Mutating a minibinder against a clostridial DUF2493 protein

The surface covered by this binder was a mostly helical patch on a DUF2493 domain-containing protein from Clostridia. Tyrosines and leucines lay there among arginines, a lysine and several glutamates, with a short loop on one side. The binder was a helical miniprotein of 83 residues.

Target sequence: MKLLIVGSRSIKEYELEKHIPCEVTMIITGGADGIDALAEQIADKKRISKLVLQPQYELYGRGAPLKRNEKMVELCDMALIVWDGHSRGTEYTLRYAERLGKKVVLVTV

Starting binder: QKIYKIAEEFLEKYFKKHPKINQKTFEKLQRKLQQSLDREFDDDDDDFYDFMFLFLDMYDVALGPGELSRDDFYRVLRKKEQQ

The predicted pose of the binder on its target:
């Protein structure tokens, strides 16, 4: 199972491990600060394969991070989204995942 | 909202030549408009997110029929302007 882990850049500490199902074989994340960084650390610690997608600014300009998130949502089987309740970038990704009918676990901190 | 007016002017040019937008064309038009506006937005600019959410709402309307008509677009736009 491919698990997307994304969330607000403002969240520097969070216990992600309790939300990661045992059948996860790949963690997909965006390489940003905050939740993305924690996701990479957990993937490394648990020796789970990771796919880190970087924004393509040359192609999409300032919208590159959101376009990168759309692609990650399309690739995943399930999304774990950790949101500060305010960041609009995470809100956008949540709405996109819901519209594609992906299974979403939303944690608001 | 300045961003809704800009989107309207842009998509009206398309609708003058074509009565409907299919999903693939819609995504292309979104990208073209976004690229032309990138120099006008800050990273935290509400107008940028309003633009992105507007297109998500239009995409949602297009999912069923596979296309977005001019009337569909104006229904979405007017609803967003009232929020």
């Amino acid at each position: 199972m491919k698990l997307l882990i994304v969330g607000s850049r403002s969240i520097k500490e969070y216990e992600l491990e309790k939300h990661i199902p045992c059948e996860v074989t790949m963690i997909i994340t965006g390489g940003a600060d905050g939740i993305d960084a924690l996701a990479e650390q957990i993937a490394d610690k648990k020796r789970i394969s990771k796919l880190v997608l970087q924004p393509q600014y040359e192609l999409y300009g300032r919208g590159a991070p959101l376009k990168r998130n759309e692609k990650m949502v399309e690739l995943c089987d399930m999304a774990l989204i950790v949101w500060d309740g305010h960041s609009r970038g995470t809100e956008y990704t949540l709405r996109y995942a819901e519209r594609l009918g992906k299974k979403v676990v939303l944690v608001t901190v | 909202q300045k961003i809704y007016k800009i989107a309207e002017e842009f998509l009206e040019k398309y609708f003058k030549k074509h009565p409907k937008i299919n999903q693939k064309t819609f995504e292309k038009l979104q990208r073209k408009l976004q690229q032309s506006l990138d120099r006008e937005f800050d990273d935290d600019d509400d107008d940028f997110y309003d633009f992105m959410f507007l297109f998500l709402d239009m995409y949602d309307v297009a999912l069923g029929p596979g296309e977005l008509s001019r009337d569909d677009f104006y229904r979405v736009l007017r609803k967003k302007e009232q929020q």

At the start, the binder's second helix met the target around Tyr60 and the loop residues Gly61 and Arg62. Its third helix laid Phe48, Tyr49, Met52, Phe53 and Leu56 across the surface around target Leu66 and Tyr92, while aspartates on that helix paired with target Arg88, Arg95 and Arg99.

All structures and binding effects described here were predicted by computer, and none was measured in a laboratory. In each trial, a script mutated the working design, meaning the best one so far, and only improvements were carried forward.

1. The binder with F53L/L56M was a weaker predicted hit than the starting design. Binder Phe53 had packed against target Arg88, Glu91, Tyr92 and Arg95, and the smaller leucine no longer reached Arg95. Methionine at binder position 56 traded packing on target Tyr96 for Arg99 and lost a backbone hydrogen bond to that arginine. Either mutation could have been responsible.

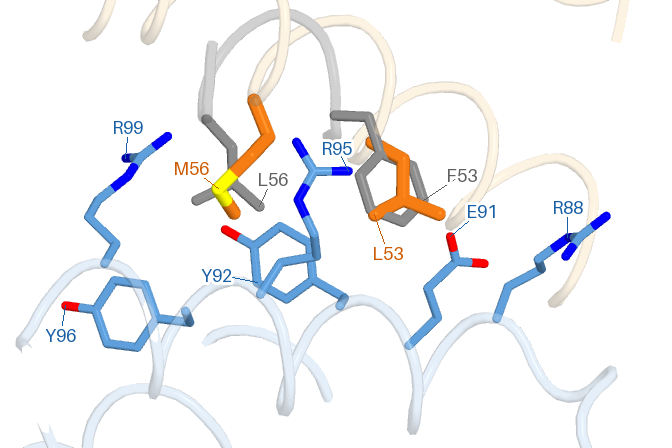
F53L/L56M near target Tyr92, Arg95, Tyr96 and Arg99, with old side chains in gray, new ones in orange and target residues in blue. Here and below, any dashes link polar atoms that lie close in one sampled model; the text goes by what most predictions agree on, which may be fewer bonds.

2. Swapping in Q30I/R31A left a weaker binder in the prediction. Binder Arg31 had rested on target Tyr60, and binder Gln30 had grazed target Lys67, but neither replacement kept a lasting contact. The hydrogen bond from binder Gln34 to the backbone of target Tyr60 also disappeared, suggesting a looser hold by the second helix.

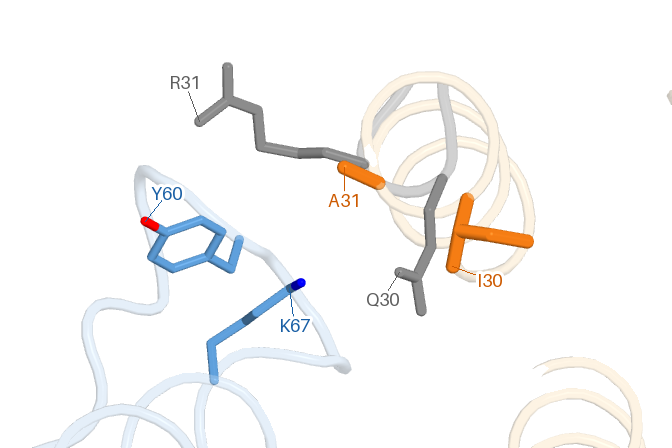
Q30I/R31A with target Tyr60 and Lys67.

3. Introducing F48V/D57L gave far looser predicted binding. Binder Phe48 had covered target Arg62, Gly63 and Leu66, while binder Asp57 had formed salt bridges with target Arg95 and Arg99. The mutant could not be placed reliably on the target, perhaps because it gave up a broad ring and a complementary charge at once.

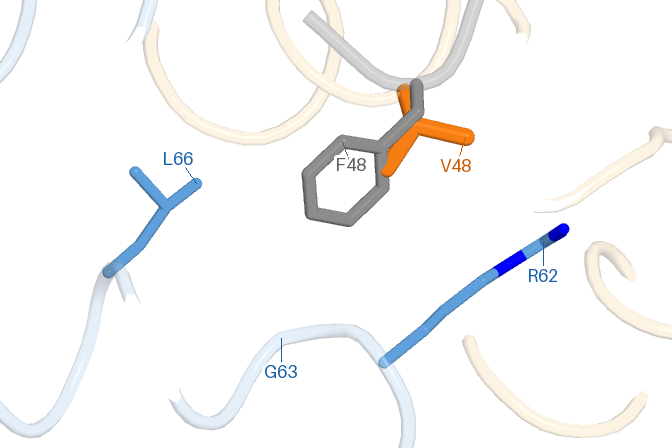
F48V with target Arg62, Gly63 and Leu66.

4. For modelled binding, Y49L was detrimental. Binder Tyr49 had spanned target Leu66, Arg88 and Gly89, whereas leucine touched only Arg88. Hydrophobic character alone was apparently not enough here without the reach and flat face of the ring.

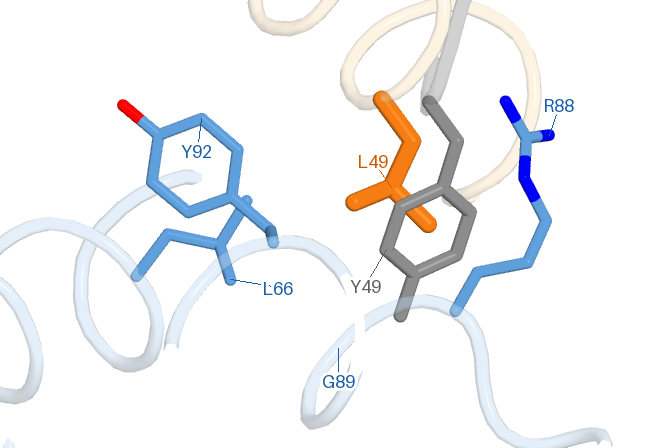
Y49L among target Leu66, Arg88, Gly89 and Tyr92.

5. The binder bearing D38S/D43E was predicted to underperform the working design. Binder Asp38 had packed on the target loop and hydrogen-bonded to the backbone of its Arg62, but the shorter serine only brushed the loop. Binder position 43 remained marginal. Elsewhere, the binder lost the Gln34 hydrogen bond, some Phe48 packing and the Asp60 salt bridge.

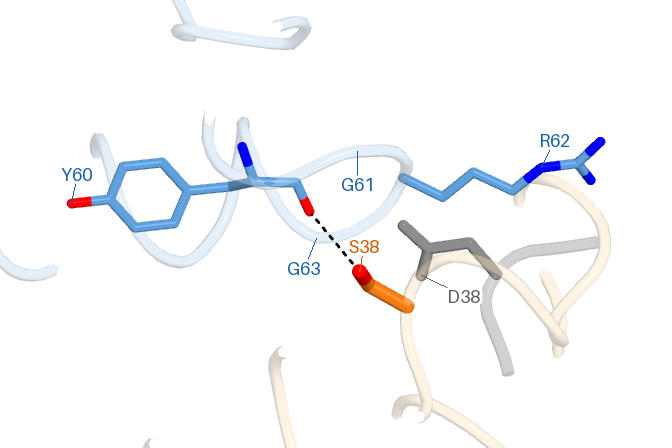
D38S beside target Tyr60, Gly61, Arg62 and Gly63.

6. With F53W, the binder was a much weaker predicted hit than the working design. Phenylalanine had fitted among target Arg88, Glu91, Tyr92 and Arg95, but tryptophan yielded no trustworthy bound structure. Its larger ring system may have been too bulky for that space.

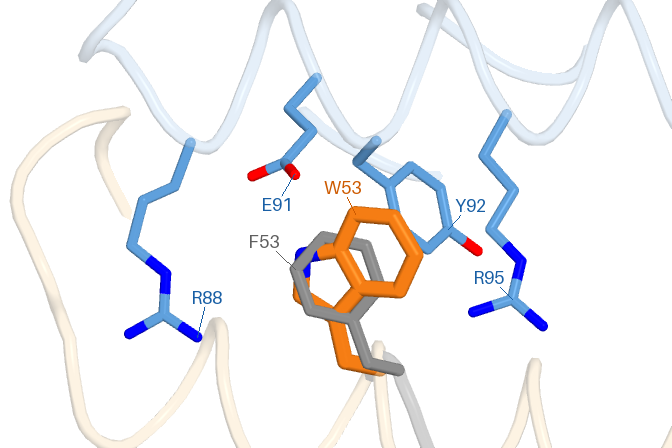
F53W among target Arg88, Glu91, Tyr92 and Arg95.

7. Substituting D42H/D45L weakened the computed binding. Both binder aspartates had lain at the fringe of target Arg62. The new histidine hydrogen-bonded to it through its own backbone, and the leucine stayed peripheral. However, binder Arg31 and Gln34 let go of target Tyr60, and binder Asp38 lost some packing, which may have outweighed the new bond.

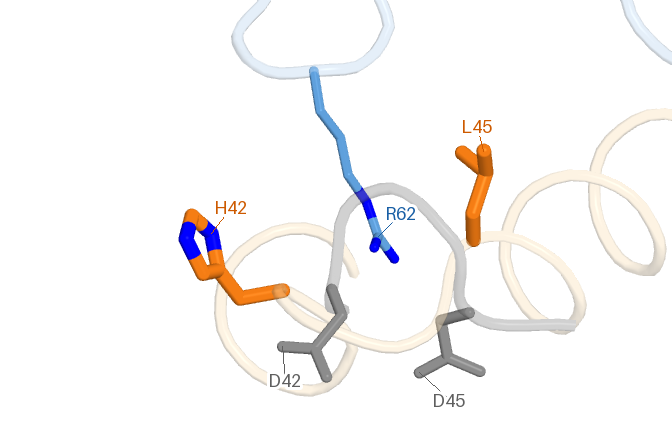
D42H/D45L near target Arg62, with the old binder overlaid on the new pose.

8. When R31K/D43N was introduced, predicted binding held steady, so the pair was not kept. Binder Lys31 gave up the arginine's packing on target Tyr60 and merely skimmed target Leu59, while binder Asn43 made no stable contact. That packing seemed dispensable, at least in this combination.

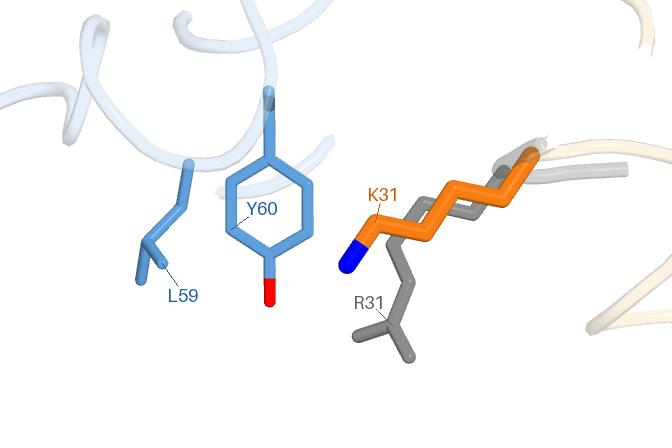
R31K beside target Leu59 and Tyr60.

9. As far as predicted binding went, Y59K/D60H was beneficial, and it entered the working design. Binder Tyr59 had made no consistent contact, whereas lysine formed a salt bridge with target Glu70, despite the like charge of target Lys67 nearby. Binder His60 still packed on target Arg99 but lacked the aspartate's salt bridge. The new charge pair was a plausible source of the gain, although neither mutation was tested alone.

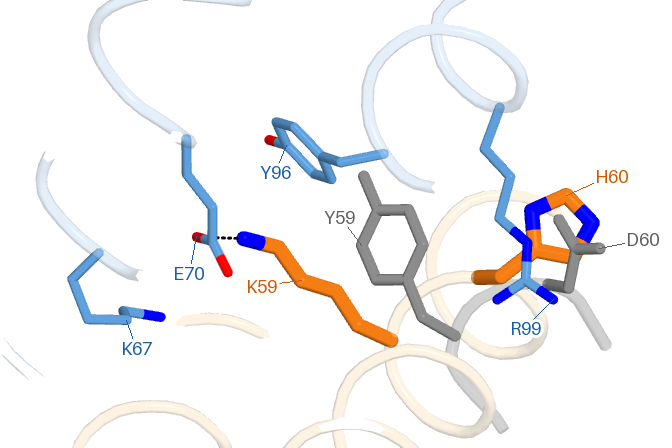
Y59K/D60H with target Lys67, Glu70, Tyr96 and Arg99.

10. The binder carrying Y49E/L56H fell far short of the working design in the prediction, with no dependable placement on the target. Binder Tyr49 had covered target Leu66, Arg88 and Gly89, and binder Leu56 had nestled against target Tyr92, Arg95 and Tyr96. Charged or polar groups are costly to bury, which probably made them poor substitutes even with arginines close by.

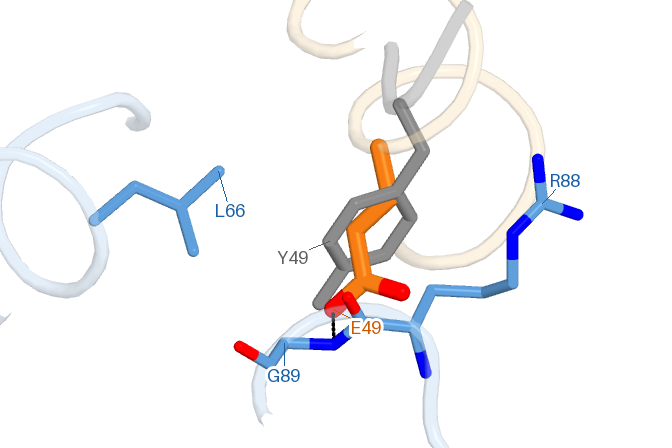
Y49E with target Leu66, Arg88 and Gly89.

11. The binder with D42M/L56R was a far weaker computed hit, and its bound position was uncertain. Binder Asp42 had hardly touched target Arg62, but binder Leu56 had been central. A long, positive side chain there might both crowd the target's tyrosines and repel its Arg95, though an effect of D42M could not be excluded.

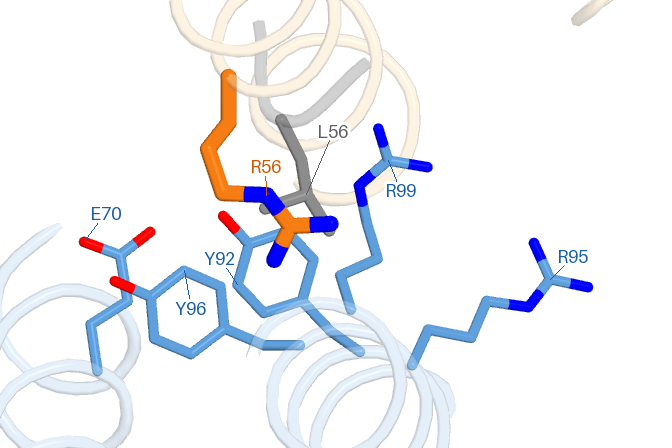
L56R among target Glu70, Tyr92, Arg95, Tyr96 and Arg99.

12. Swapping in L56Y lowered the expected affinity. The tyrosine kept the packing on target Tyr92, Arg95 and Tyr96 and added a hydrogen bond to the Arg95 backbone, while binder Arg31 gained one to the backbone of target Leu59. Yet salt bridges broke between binder Asp57 and target Arg99, and between binder Lys59 and target Glu70. Making room for the ring may have displaced these neighbors.

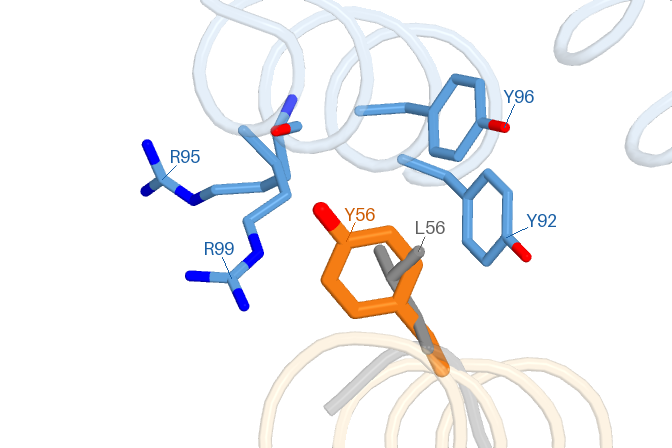
L56Y with target Tyr92, Arg95, Tyr96 and Arg99.

13. Introducing H60E left modelled binding about the same, and histidine stayed. Glutamate packed on target Arg99 as histidine had, without forming a salt bridge. A negative charge at binder position 60 thus appeared to offer little, even beside an arginine.

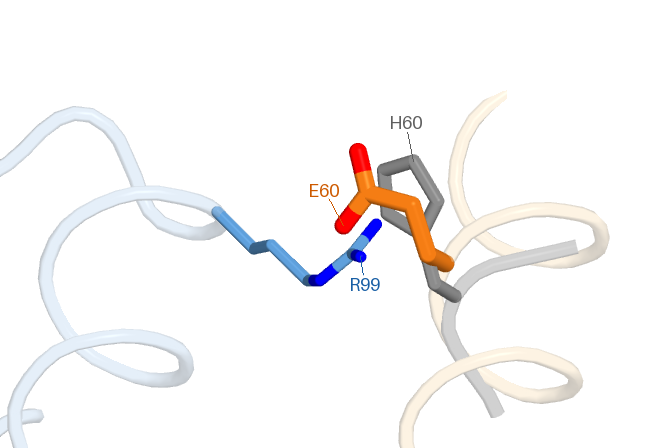
H60E beside target Arg99.

14. For predicted binding, Q34L/A62I was highly beneficial, and both mutations were carried forward. Binder Leu34 replaced a hydrogen bond to the target backbone with packing on target Tyr60 and Gly63, where a ring and a bare glycine could suit a nonpolar side chain. Binder Glu27 gained a salt bridge, and binder Gln30 a hydrogen bond, to target Lys67, although Glu27 also neared the like-charged target Glu70. Like the alanine before it, binder Ile62 made no steady contact, but an indirect contribution remained possible.

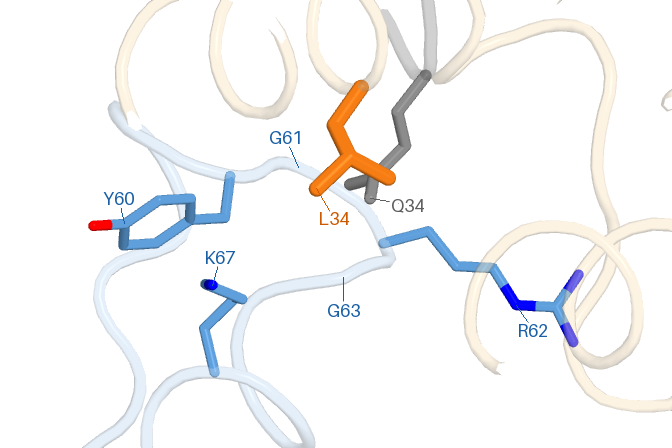
Q34L with target Tyr60, Gly61, Arg62, Gly63 and Lys67.

15. The binder bearing L63R was predicted to perform like the working design and was set aside. Where leucine had only grazed target Leu100, arginine packed on it and hydrogen-bonded to the backbone of target Arg99. Elsewhere, binder Phe53 regained packing on target Arg88, while binder Phe48 left target Leu66. These changes may have cancelled out.

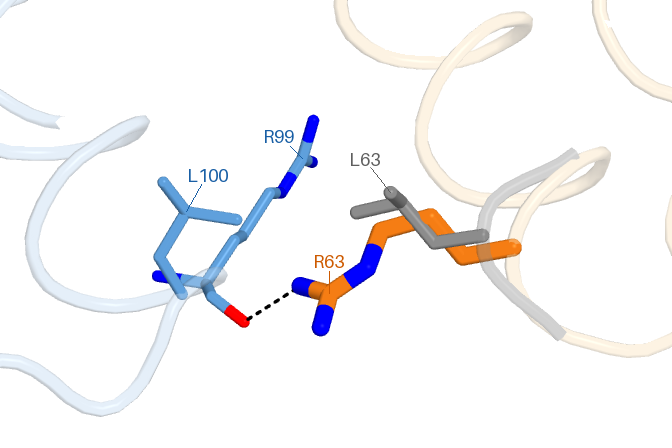
L63R beside target Arg99 and Leu100.

16. With D45Y, the binder was a comparable hit in the prediction, so aspartate remained. Tyrosine packed against target Arg62, which binder Asp45 had scarcely reached, but the added contact brought no clear advantage.

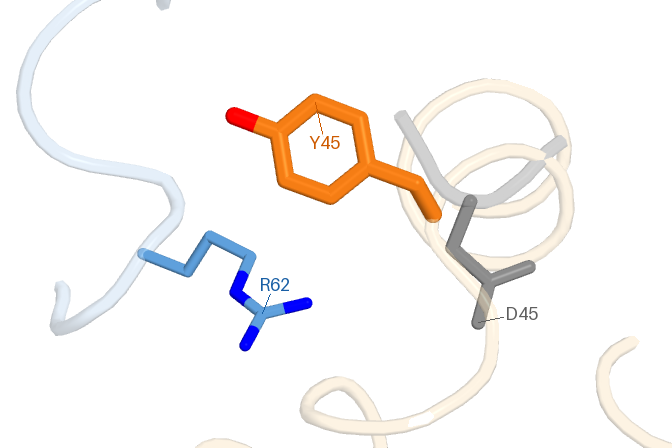
D45Y beside target Arg62.

17. Swapping in D43S made a stronger predicted binder, which became the working design. Neither side chain held a steady contact with the target, and the salt bridge from binder Asp50 to target Arg88 was lost. The contacts did not explain this improvement.

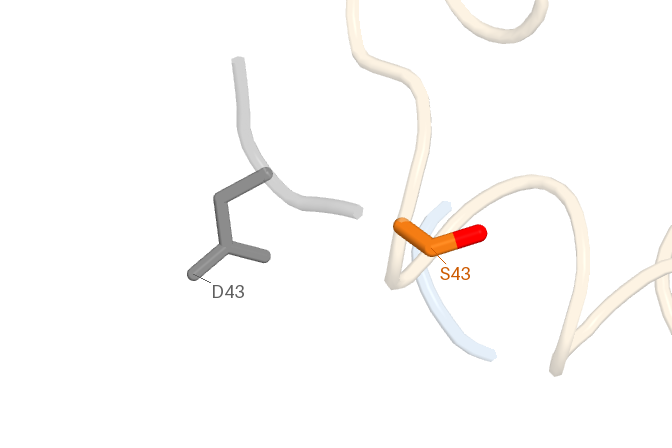
D43S with the old binder overlaid on the new pose and no target residue near enough to draw.

The best design overall carried Q34L/D43S/Y59K/D60H/A62I. It was predicted to bind far better than the starting design, and its interface was modelled with confidence.

Final binder: QKIYKIAEEFLEKYFKKHPKINQKTFEKLQRKLLQSLDREFDSDDDDFYDFMFLFLDMKHVILGPGELSRDDFYRVLRKKEQQ

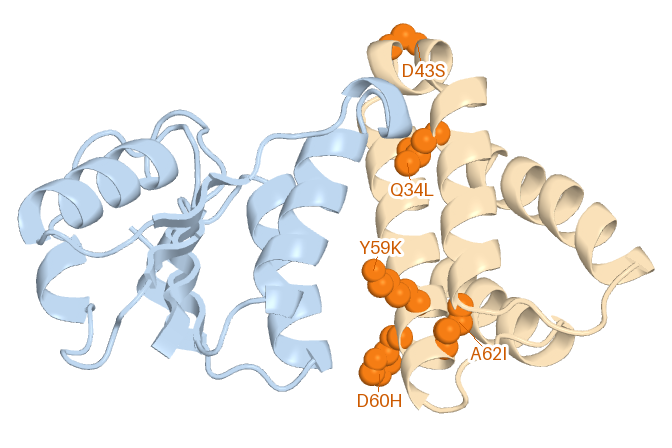
The final complex, with the target in pale blue, the binder in pale orange and side chains that differ from the start as orange spheres.

Against this target, the predictions favored a closely fitted hydrophobic face on the binder's third helix, lying over target Leu66, Tyr92 and Tyr96. That meant aromatic rings at binder positions 48 and 49, phenylalanine at 53 and leucine at 56, around the untested Met52. Beside this face, the best design paired binder Asp46 and Asp57 with target Arg88 and Arg99, and binder Lys59 with target Glu70 and Glu74. On the binder's second helix, the predictions favored leucine at 34 against target Tyr60, aspartate at 38 for the target's loop backbone and, for unclear reasons, serine at 43. The evidence for binder positions 34, 38, 48, 57 and 59 came only from paired mutations.

The predictions argued against shrinking binder Tyr49, enlarging binder Phe53 or Leu56 and, less directly, placing polar or charged side chains in that hydrophobic face. Extra contacts at the rim, from binder positions 45 and 63, brought no computed gain.